The target was an SRPBCC family protein from Actinomycetes, possibly a single domain of it.

Target sequence: MAFRTFQQTSVVAAGTDMVWERITDFAGINEELMPLMRMRVPRAHRGTTVANVPVGASLGRVWIFYLGFLPLDYDRLTLTELEPGSHFQEVSTMLSMRRWEHRRELRRLDDGRTEVTDTIGFEPRIRFLAGLLEPVVRHLFAHRHRRLVRHFGG

Starting minibinder sequence: MRLTPEELEVLERIARRRGRSAEEVRAFVEAAERLGLTLRELLEAFLAFVDDLTPEEAAEFARLEASA

Modelled complex:
């Protein structure tokens, strides 16, 4: 089976509303990705956040750049679920992926901190590369979580 | 796909105003070619990368887009 799935979870020292604002804004998303990658919405969708895209609508090609300027990939980002302050889910295609699924969920803990869980599913277009790509995708999300914890505190 | 020298010069001028060298633009084009992007896709990625254009740049870029 070429389809792979995994989860990454971290706890950050901030309330869910503050975390939601950062993780749905592309500037905040790019802070999670730095310095590995940078995502850019098409110019026609500039100013759009994950929080204000209608469910079922596409942002066109959200371009992914490596080392600041080299095109690496794009995500035809389509949200299938959006609950403000709680979670979103995309089910998308990418240049490299036949299917890309990403759910990000926030859970408020009793002490006021926020648990952030990413659930990732993917199937590469070149199916035999799934085993090679899974560690790369896991590393990317581990990196994103380390940057979130650094930003908000753990 | 291959950019004409004139098309490449347009991209290089726009990029230079944003602090990017001609070498960086050529690396950008080479990366897009390795990904198998069409000219239209390359131009879209370039526009997403540079973020904004002056009115003069937009007119010039639109002519490039129309020819793609």
């Amino acid at each position: 089976m070429a389809f792979r799935t995994f989860q990454q979870t971290s706890v950050v020292a901030a309330g869910t509303d503050m975390v939601w604002e950062r993780i749905t804004d592309f500037a905040g998303i790019n802070e999670e990705l730095m310095p590995l990658m940078r995502m850019r919405v098409p110019r026609a969708h500039r100013g759009t956040t994950v929080a204000n895209v209608p469910v079922g609508a596409s942002l066109g090609r959200v371009w992914i750049f490596y080392l600041g300027f080299l095109p690496l990939d794009y995500d035809r980002l389509t949200l299938t679920e959006l609950e403000p302050g709680s979670h979103f889910q995309e089910v998308s295609t990418m240049l490299s992926m036949r299917r890309w699924e990403h759910r990000r969920e926030l859970r408020r803990l009793d002490d006021g901190r926020t648990e952030v869980t990413d659930t990732i599913g993917f199937e590469p277009r070149i199916r035999f590369l799934a085993g090679l790509l899974e560690p790369v995708v896991r590393h990317l999300f581990a990196h994103r979580h380390r940057r979130l914890v650094r930003h908000f505190g753990g | 796909m291959r950019l004409t020298p004139e098309e490449l010069e347009v991209l290089e001028r726009i990029a230079r105003r944003r602090g990017r060298s001609a070498e960086e633009v050529r690396a950008f084009v080479e990366a897009a070619e390795r990904l198998g992007l069409t000219l239209r896709e390359l131009l879209e990625a370039f526009l997403a990368f540079v973020d904004d254009l002056t009115p003069e740049e937009a007119a010039e870029f639109a002519r490039l887009e129309a020819s793609a």

Every structure and outcome here was computed rather than measured, so each statement about binding is a prediction from a modelled interface.

## Candidate 1: A31→Y and A45→M

With A31→Y and A45→M in the binder, predicted binding went down sharply from the starting design, which remained the baseline. A31, in helix 2, had rested against target L70 and P71, and A45, in helix 3, against target W63. The variant had no reliable placement on the target, perhaps because larger side chains crowded these close contacts.

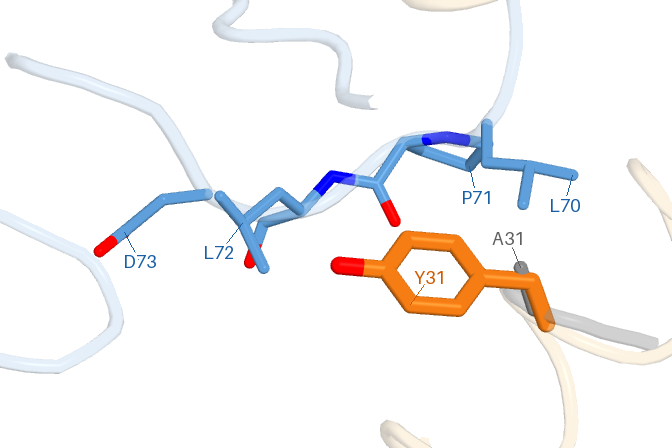
A31→Y is overlaid on the baseline pose near target L70, P71 and L72, with the old side chain gray, the new one orange and target residues blue. Only one of the repeated predictions is pictured each time, with dashes for its possible hydrogen bonds; the discussion ignores those that don't recur across predictions.

## Candidate 2: E41→V and A45→I

Introduced into the baseline, E41→V and A45→I produced a large loss in predicted binding. E41, in helix 3, had formed a salt bridge with target R61 and touched target W63. Valine could not supply that charge, and isoleucine added branched bulk beside W63. Either might explain why no dependable pose emerged.

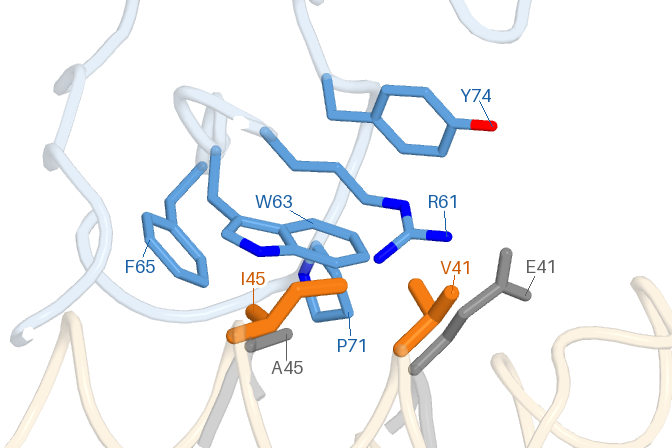
E41→V and A45→I are overlaid on the baseline pose near target R61, W63 and F65.

## Candidate 3: L35→G and E44→Q

Relative to the baseline, L35→G with E44→Q was predicted to bind far worse. L35, in helix 2, had covered target P71, L72 and L95, while E44, in helix 3, had paired with target R61 and hydrogen-bonded to target W63. Glycine removed a nonpolar side chain and glutamine removed a charge, leaving the modelled placement uncertain.

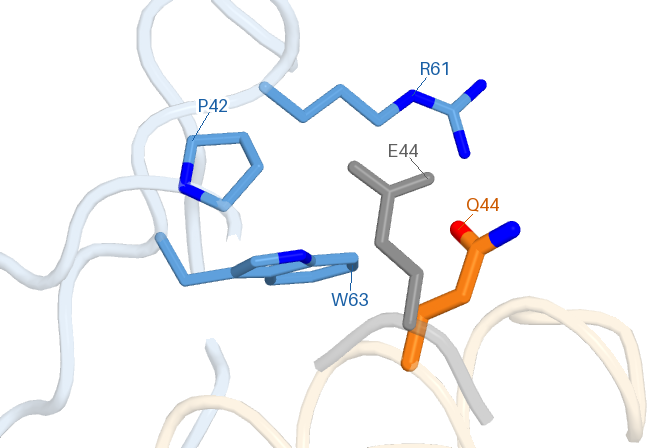
E44→Q is shown with target P42, R61 and W63.

## Candidate 4: L37→V and A45→E

For L37→V and A45→E, the direction of predicted binding was steeply downward. Both the loop residue L37 and A45 had lain against target W63, and the variant did not dock convincingly. Valine may have fallen short of the ring, or glutamate may have brought unwelcome size and charge to it.

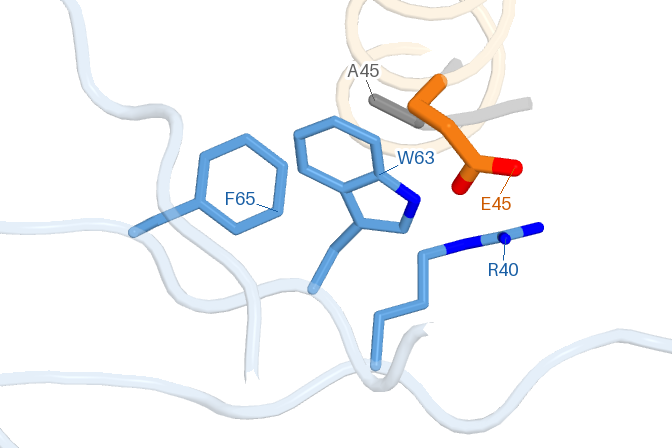
A45→E is shown with target R40, W63 and F65.

## Candidate 5: A45→I and L53→K

What A45→I and L53→K produced was much weaker predicted binding, with no trustworthy pose. The loop residue L53 had only grazed target R43, though a lysine there could have been repelled by the arginine. Isoleucine at 45 had now lost with different partners, suggesting little spare room beside target W63.

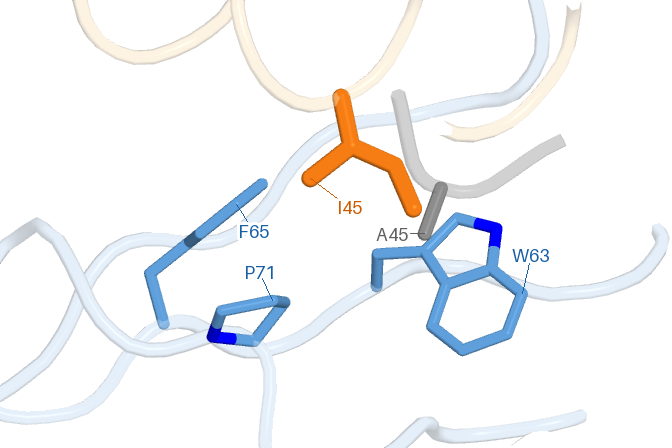
A45→I is shown with target W63, F65 and P71.

## Candidate 6: A48→R and F49→I

The variant with A48→R and F49→I was predicted to bind far worse. In helix 3, A48 had touched target W63, and F49 had met target F65, G68 and F69. No clear binding mode remained. Arginine brought length and positive charge toward an arginine-rich surface, a plausible liability, although isoleucine also changed the packing shape.

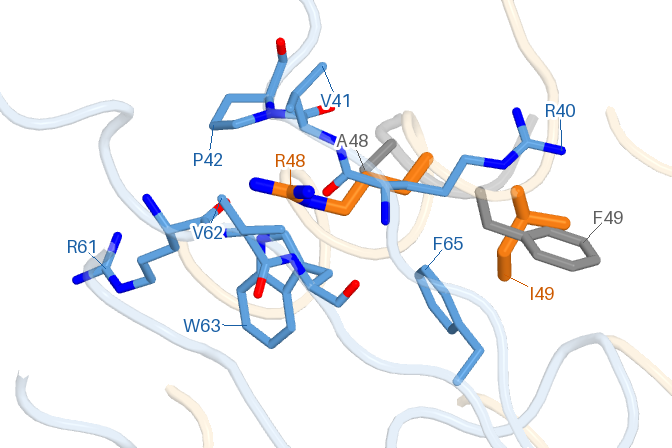
F49→I and A48→R are overlaid on the baseline pose near target R40, W63 and F65.

## Candidate 7: A27→R and A48→E

With A27→R and A48→E, predicted binding dropped a long way. Position 27, in helix 2, only brushed target L70 before and after. E48 traded alanine's contact with target W63 for packing against target R40 and F65, plus a backbone hydrogen bond to R40. Leaving W63 may have mattered, but the contacts did not clearly explain so large a loss.

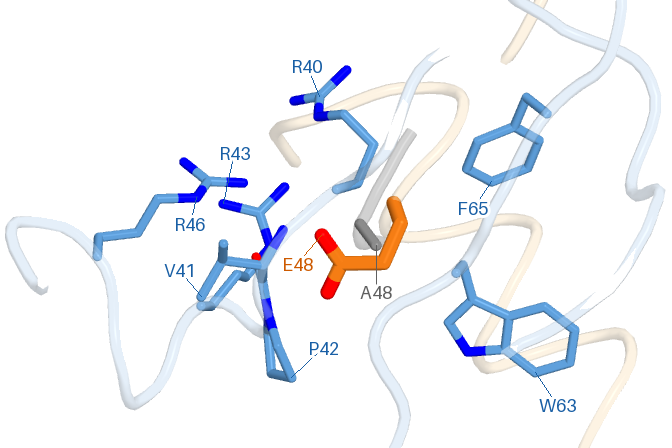
A48→E is shown with target R40, W63 and F65.

## Candidate 8: E24→A and A31→S

Introduced into the baseline, E24→A and A31→S produced a gain in predicted binding, and both were carried forward as the new baseline. In helix 2, E24 had leaned on target F69, which alanine only skimmed. S31 kept alanine's contacts with target L70 and P71. Removing a charge beside an aromatic ring may have helped, and serine was apparently small enough to fit, but neither replacement was tested alone.

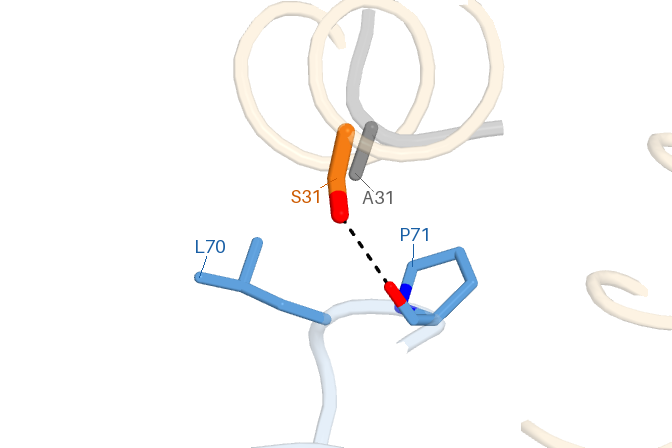
A31→S is shown with target L70 and P71.

## Candidate 9: A45→Q and D52→E

Relative to the new baseline, A45→Q with D52→E was expected to bind far worse, and its placement was unresolved. The loop residue D52 had touched target R43 and R46 only lightly in this baseline, and glutamate preserved its charge. Glutamine's extra bulk against target W63 therefore seemed the likelier cause.

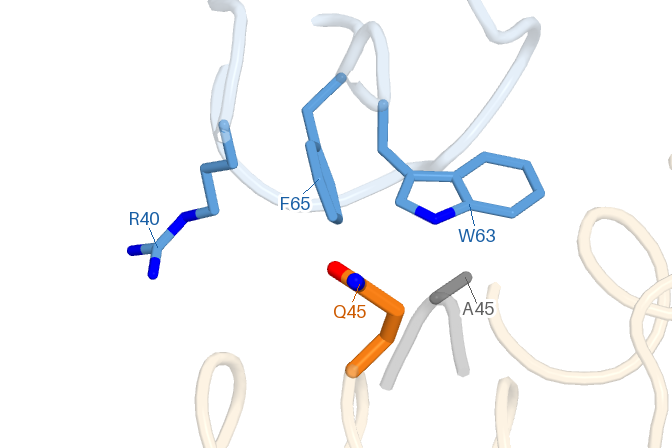
A45→Q is shown with target R40, W63 and F65.

## Candidate 10: L35→F and A48→W

For L35→F and A48→W, predicted binding moved strongly downward. L35 had fitted against target P71, L72 and L95, and A48 against target W63 and F65. Aromatic rings can suit such nonpolar surfaces, but these may have been too large, since the model found no secure pose.

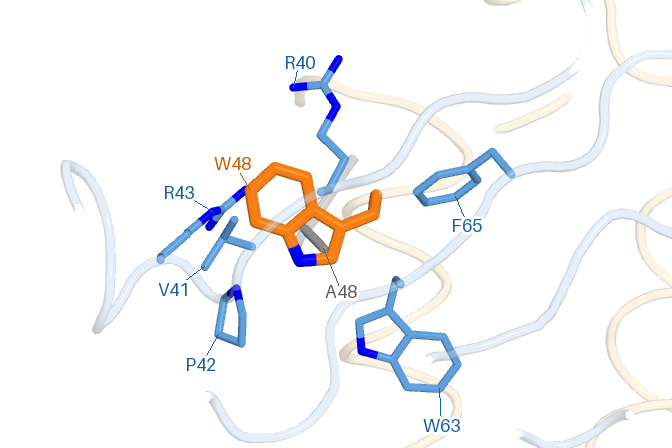
A48→W is shown with target R40, W63 and F65.

## Candidate 11: A45→P and F49→V

What A45→P and F49→V produced was far weaker predicted binding, without a credible docked position. Proline lacks the backbone amide hydrogen that a helix needs, so it may have distorted helix 3 beside target W63. Valine, also a modest helix former, replaced the ring that had met target F65 and F69.

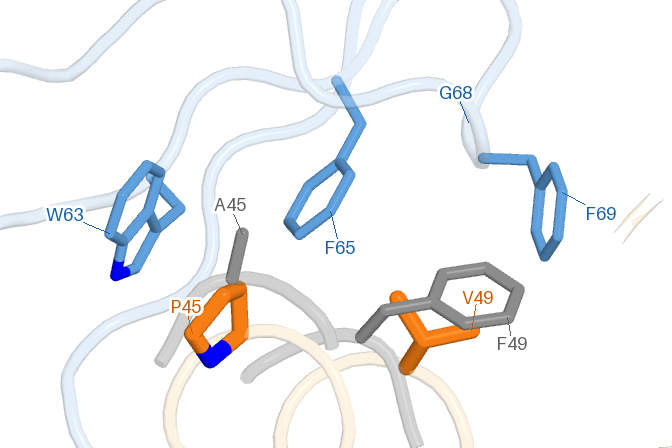
F49→V and A45→P are shown with target W63, F65 and F69.

## Candidate 12: L47→I and L53→M

The variant with L47→I and L53→M was predicted to bind much worse. I47, in helix 3, still lay against target R43 as leucine had, while M53 lost leucine's faint contact with it. Elsewhere, the hydrogen bond from binder E44 to target W63 disappeared. Branching near the backbone may have shifted the helix, though that remained an inference.

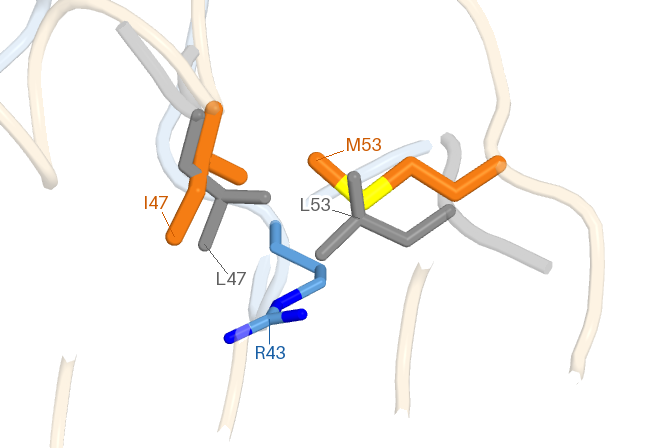
L47→I and L53→M are shown with target R43.

## Candidate 13: L35→A and F49→K

With L35→A and F49→K, predicted binding fell heavily and the pose became doubtful. Alanine offered less surface than leucine to target P71, L72 and L95, and lysine placed a charge where phenylalanine had met target F65 and F69. Either could have weakened the nonpolar core of the interface.

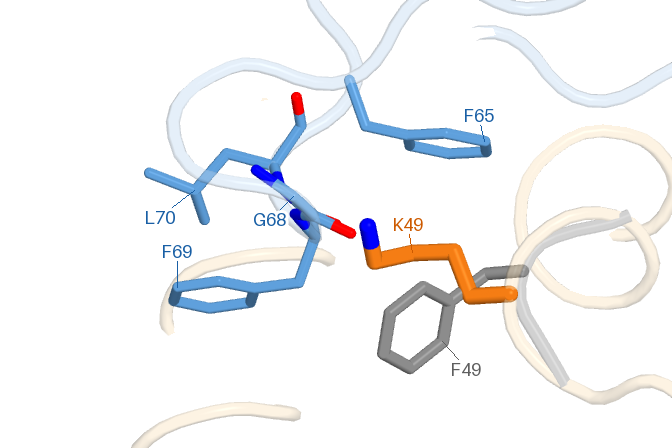
F49→K is overlaid on the baseline pose near target F65, G68 and F69.

## Candidate 14: D51→E and L53→R

Introduced into the baseline, D51→E and L53→R produced a large predicted loss in binding, with no settled pose. The loop residue D51 had formed a salt bridge with target R40 and backbone hydrogen bonds with target R43 and R46. Longer glutamate may have upset that geometry, and arginine at 53 added positive charge near target R43.

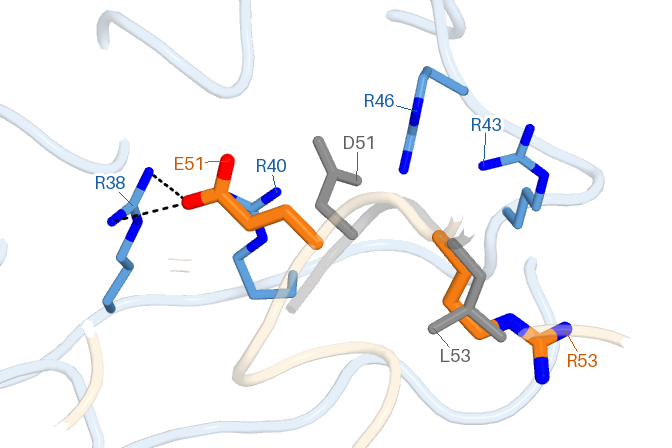
D51→E and L53→R are shown with target R40, R43 and R46.

## Candidate 15: F28→V and A45→S

Relative to the baseline, F28→V with A45→S was predicted to bind far worse. F28, in helix 2, had spanned target F65 and P71, whereas valine reached only P71. S45 stayed against target W63. The lost aromatic contact was the more visible explanation, though serine's polarity could also have contributed.

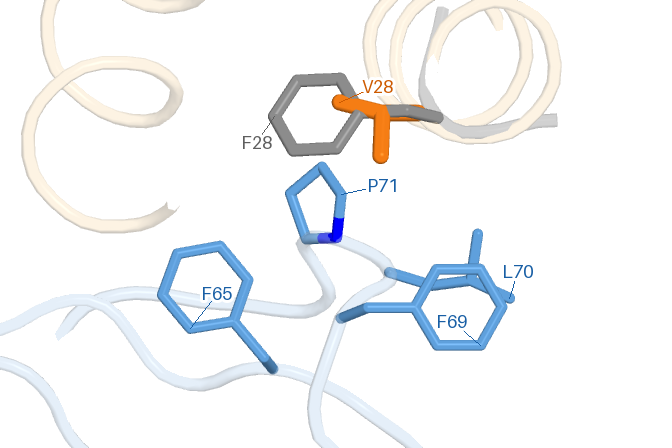
F28→V is shown with target F65, F69 and P71.

## Candidate 16: E41→D and F49→A

For E41→D and F49→A, the direction of predicted binding was upward, and both replacements entered the baseline. D41 kept the salt bridge to target R61 but gave up glutamate's contact with target W63. A49 still touched target F65 and F69, so the ring was dispensable here. Shorter side chains may have let helix 3 sit more comfortably, but the contacts did not reveal which replacement helped.

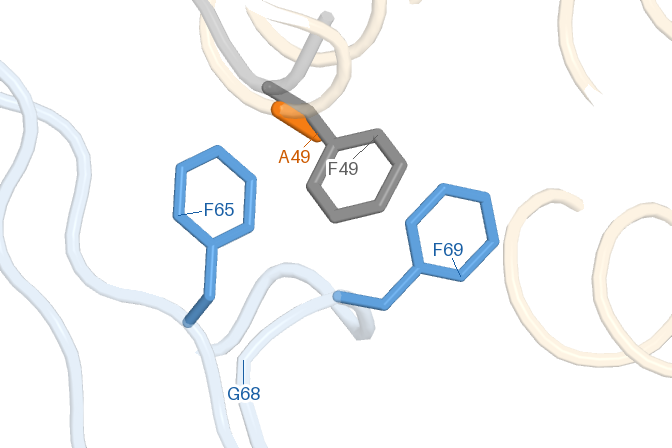
F49→A is shown with target F65, G68 and F69.

## Candidate 17: S31→R and D51→L

What S31→R and D51→L produced was much weaker predicted binding than the updated baseline, with no convincing pose. S31 had sat against target P71, where arginine was probably too bulky. Leucine could not reproduce the salt bridges that D51 had made with target R40 and R46.

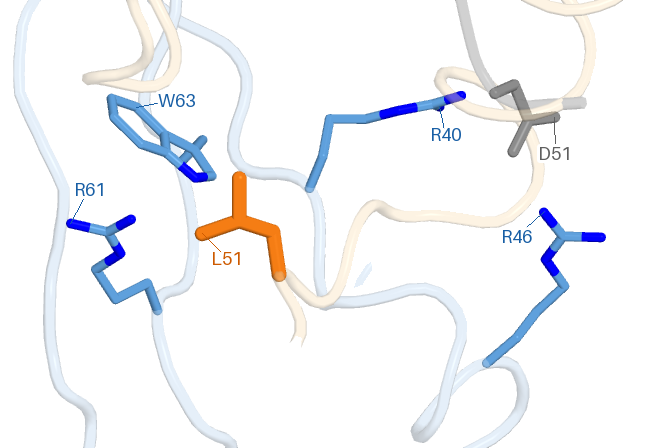
D51→L is overlaid on the baseline pose near target R40 and R46.

## The final design

Candidate 16 was the best overall, carrying E24→A, A31→S, E41→D and F49→A. It was predicted to bind far better than the starting design, and its interface was modelled with confidence.

Final sequence: MRLTPEELEVLERIARRRGRSAEAVRAFVESAERLGLTLRDLLEAFLAAVDDLTPEEAAEFARLEASA

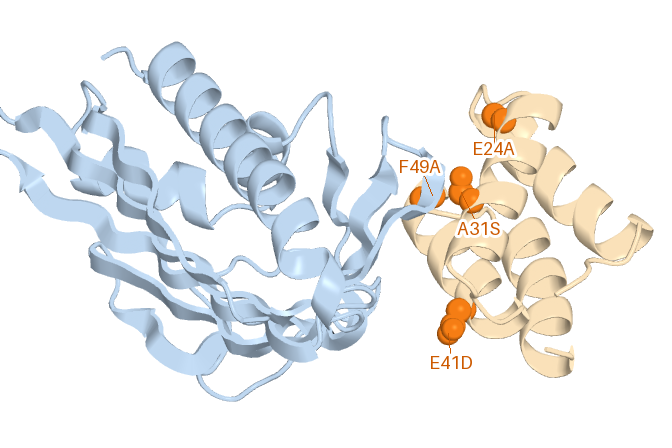
The final complex is shown with the target pale blue, the binder pale orange and the side chains that differ from the start as orange spheres.

## What the predictions favored

Because replacements came in pairs, preferences at single positions remained inferences. The predictions favored close nonpolar packing, with binder F28 against target F69 and P71, L35 against target P71, L72 and L95, and L37 against target W63. Around these they favored small side chains: alanine at 45 and 48 against target W63, alanine at 24 and 49 by target F69, and serine or alanine at 31 by target P71.

Acidic binder residues met the target's arginines. D41 and E44 paired with R61, D51 with R40 and R46, and D52 with R43, while E44 also hydrogen-bonded to target W63.

The predictions argued against bulk at binder positions 31, 45 and 48, against shrinking F28 or resizing L35, and against proline in helix 3. They also disfavored removing the acids at 41, 44 and 51, or adding positive charge near the target's arginines.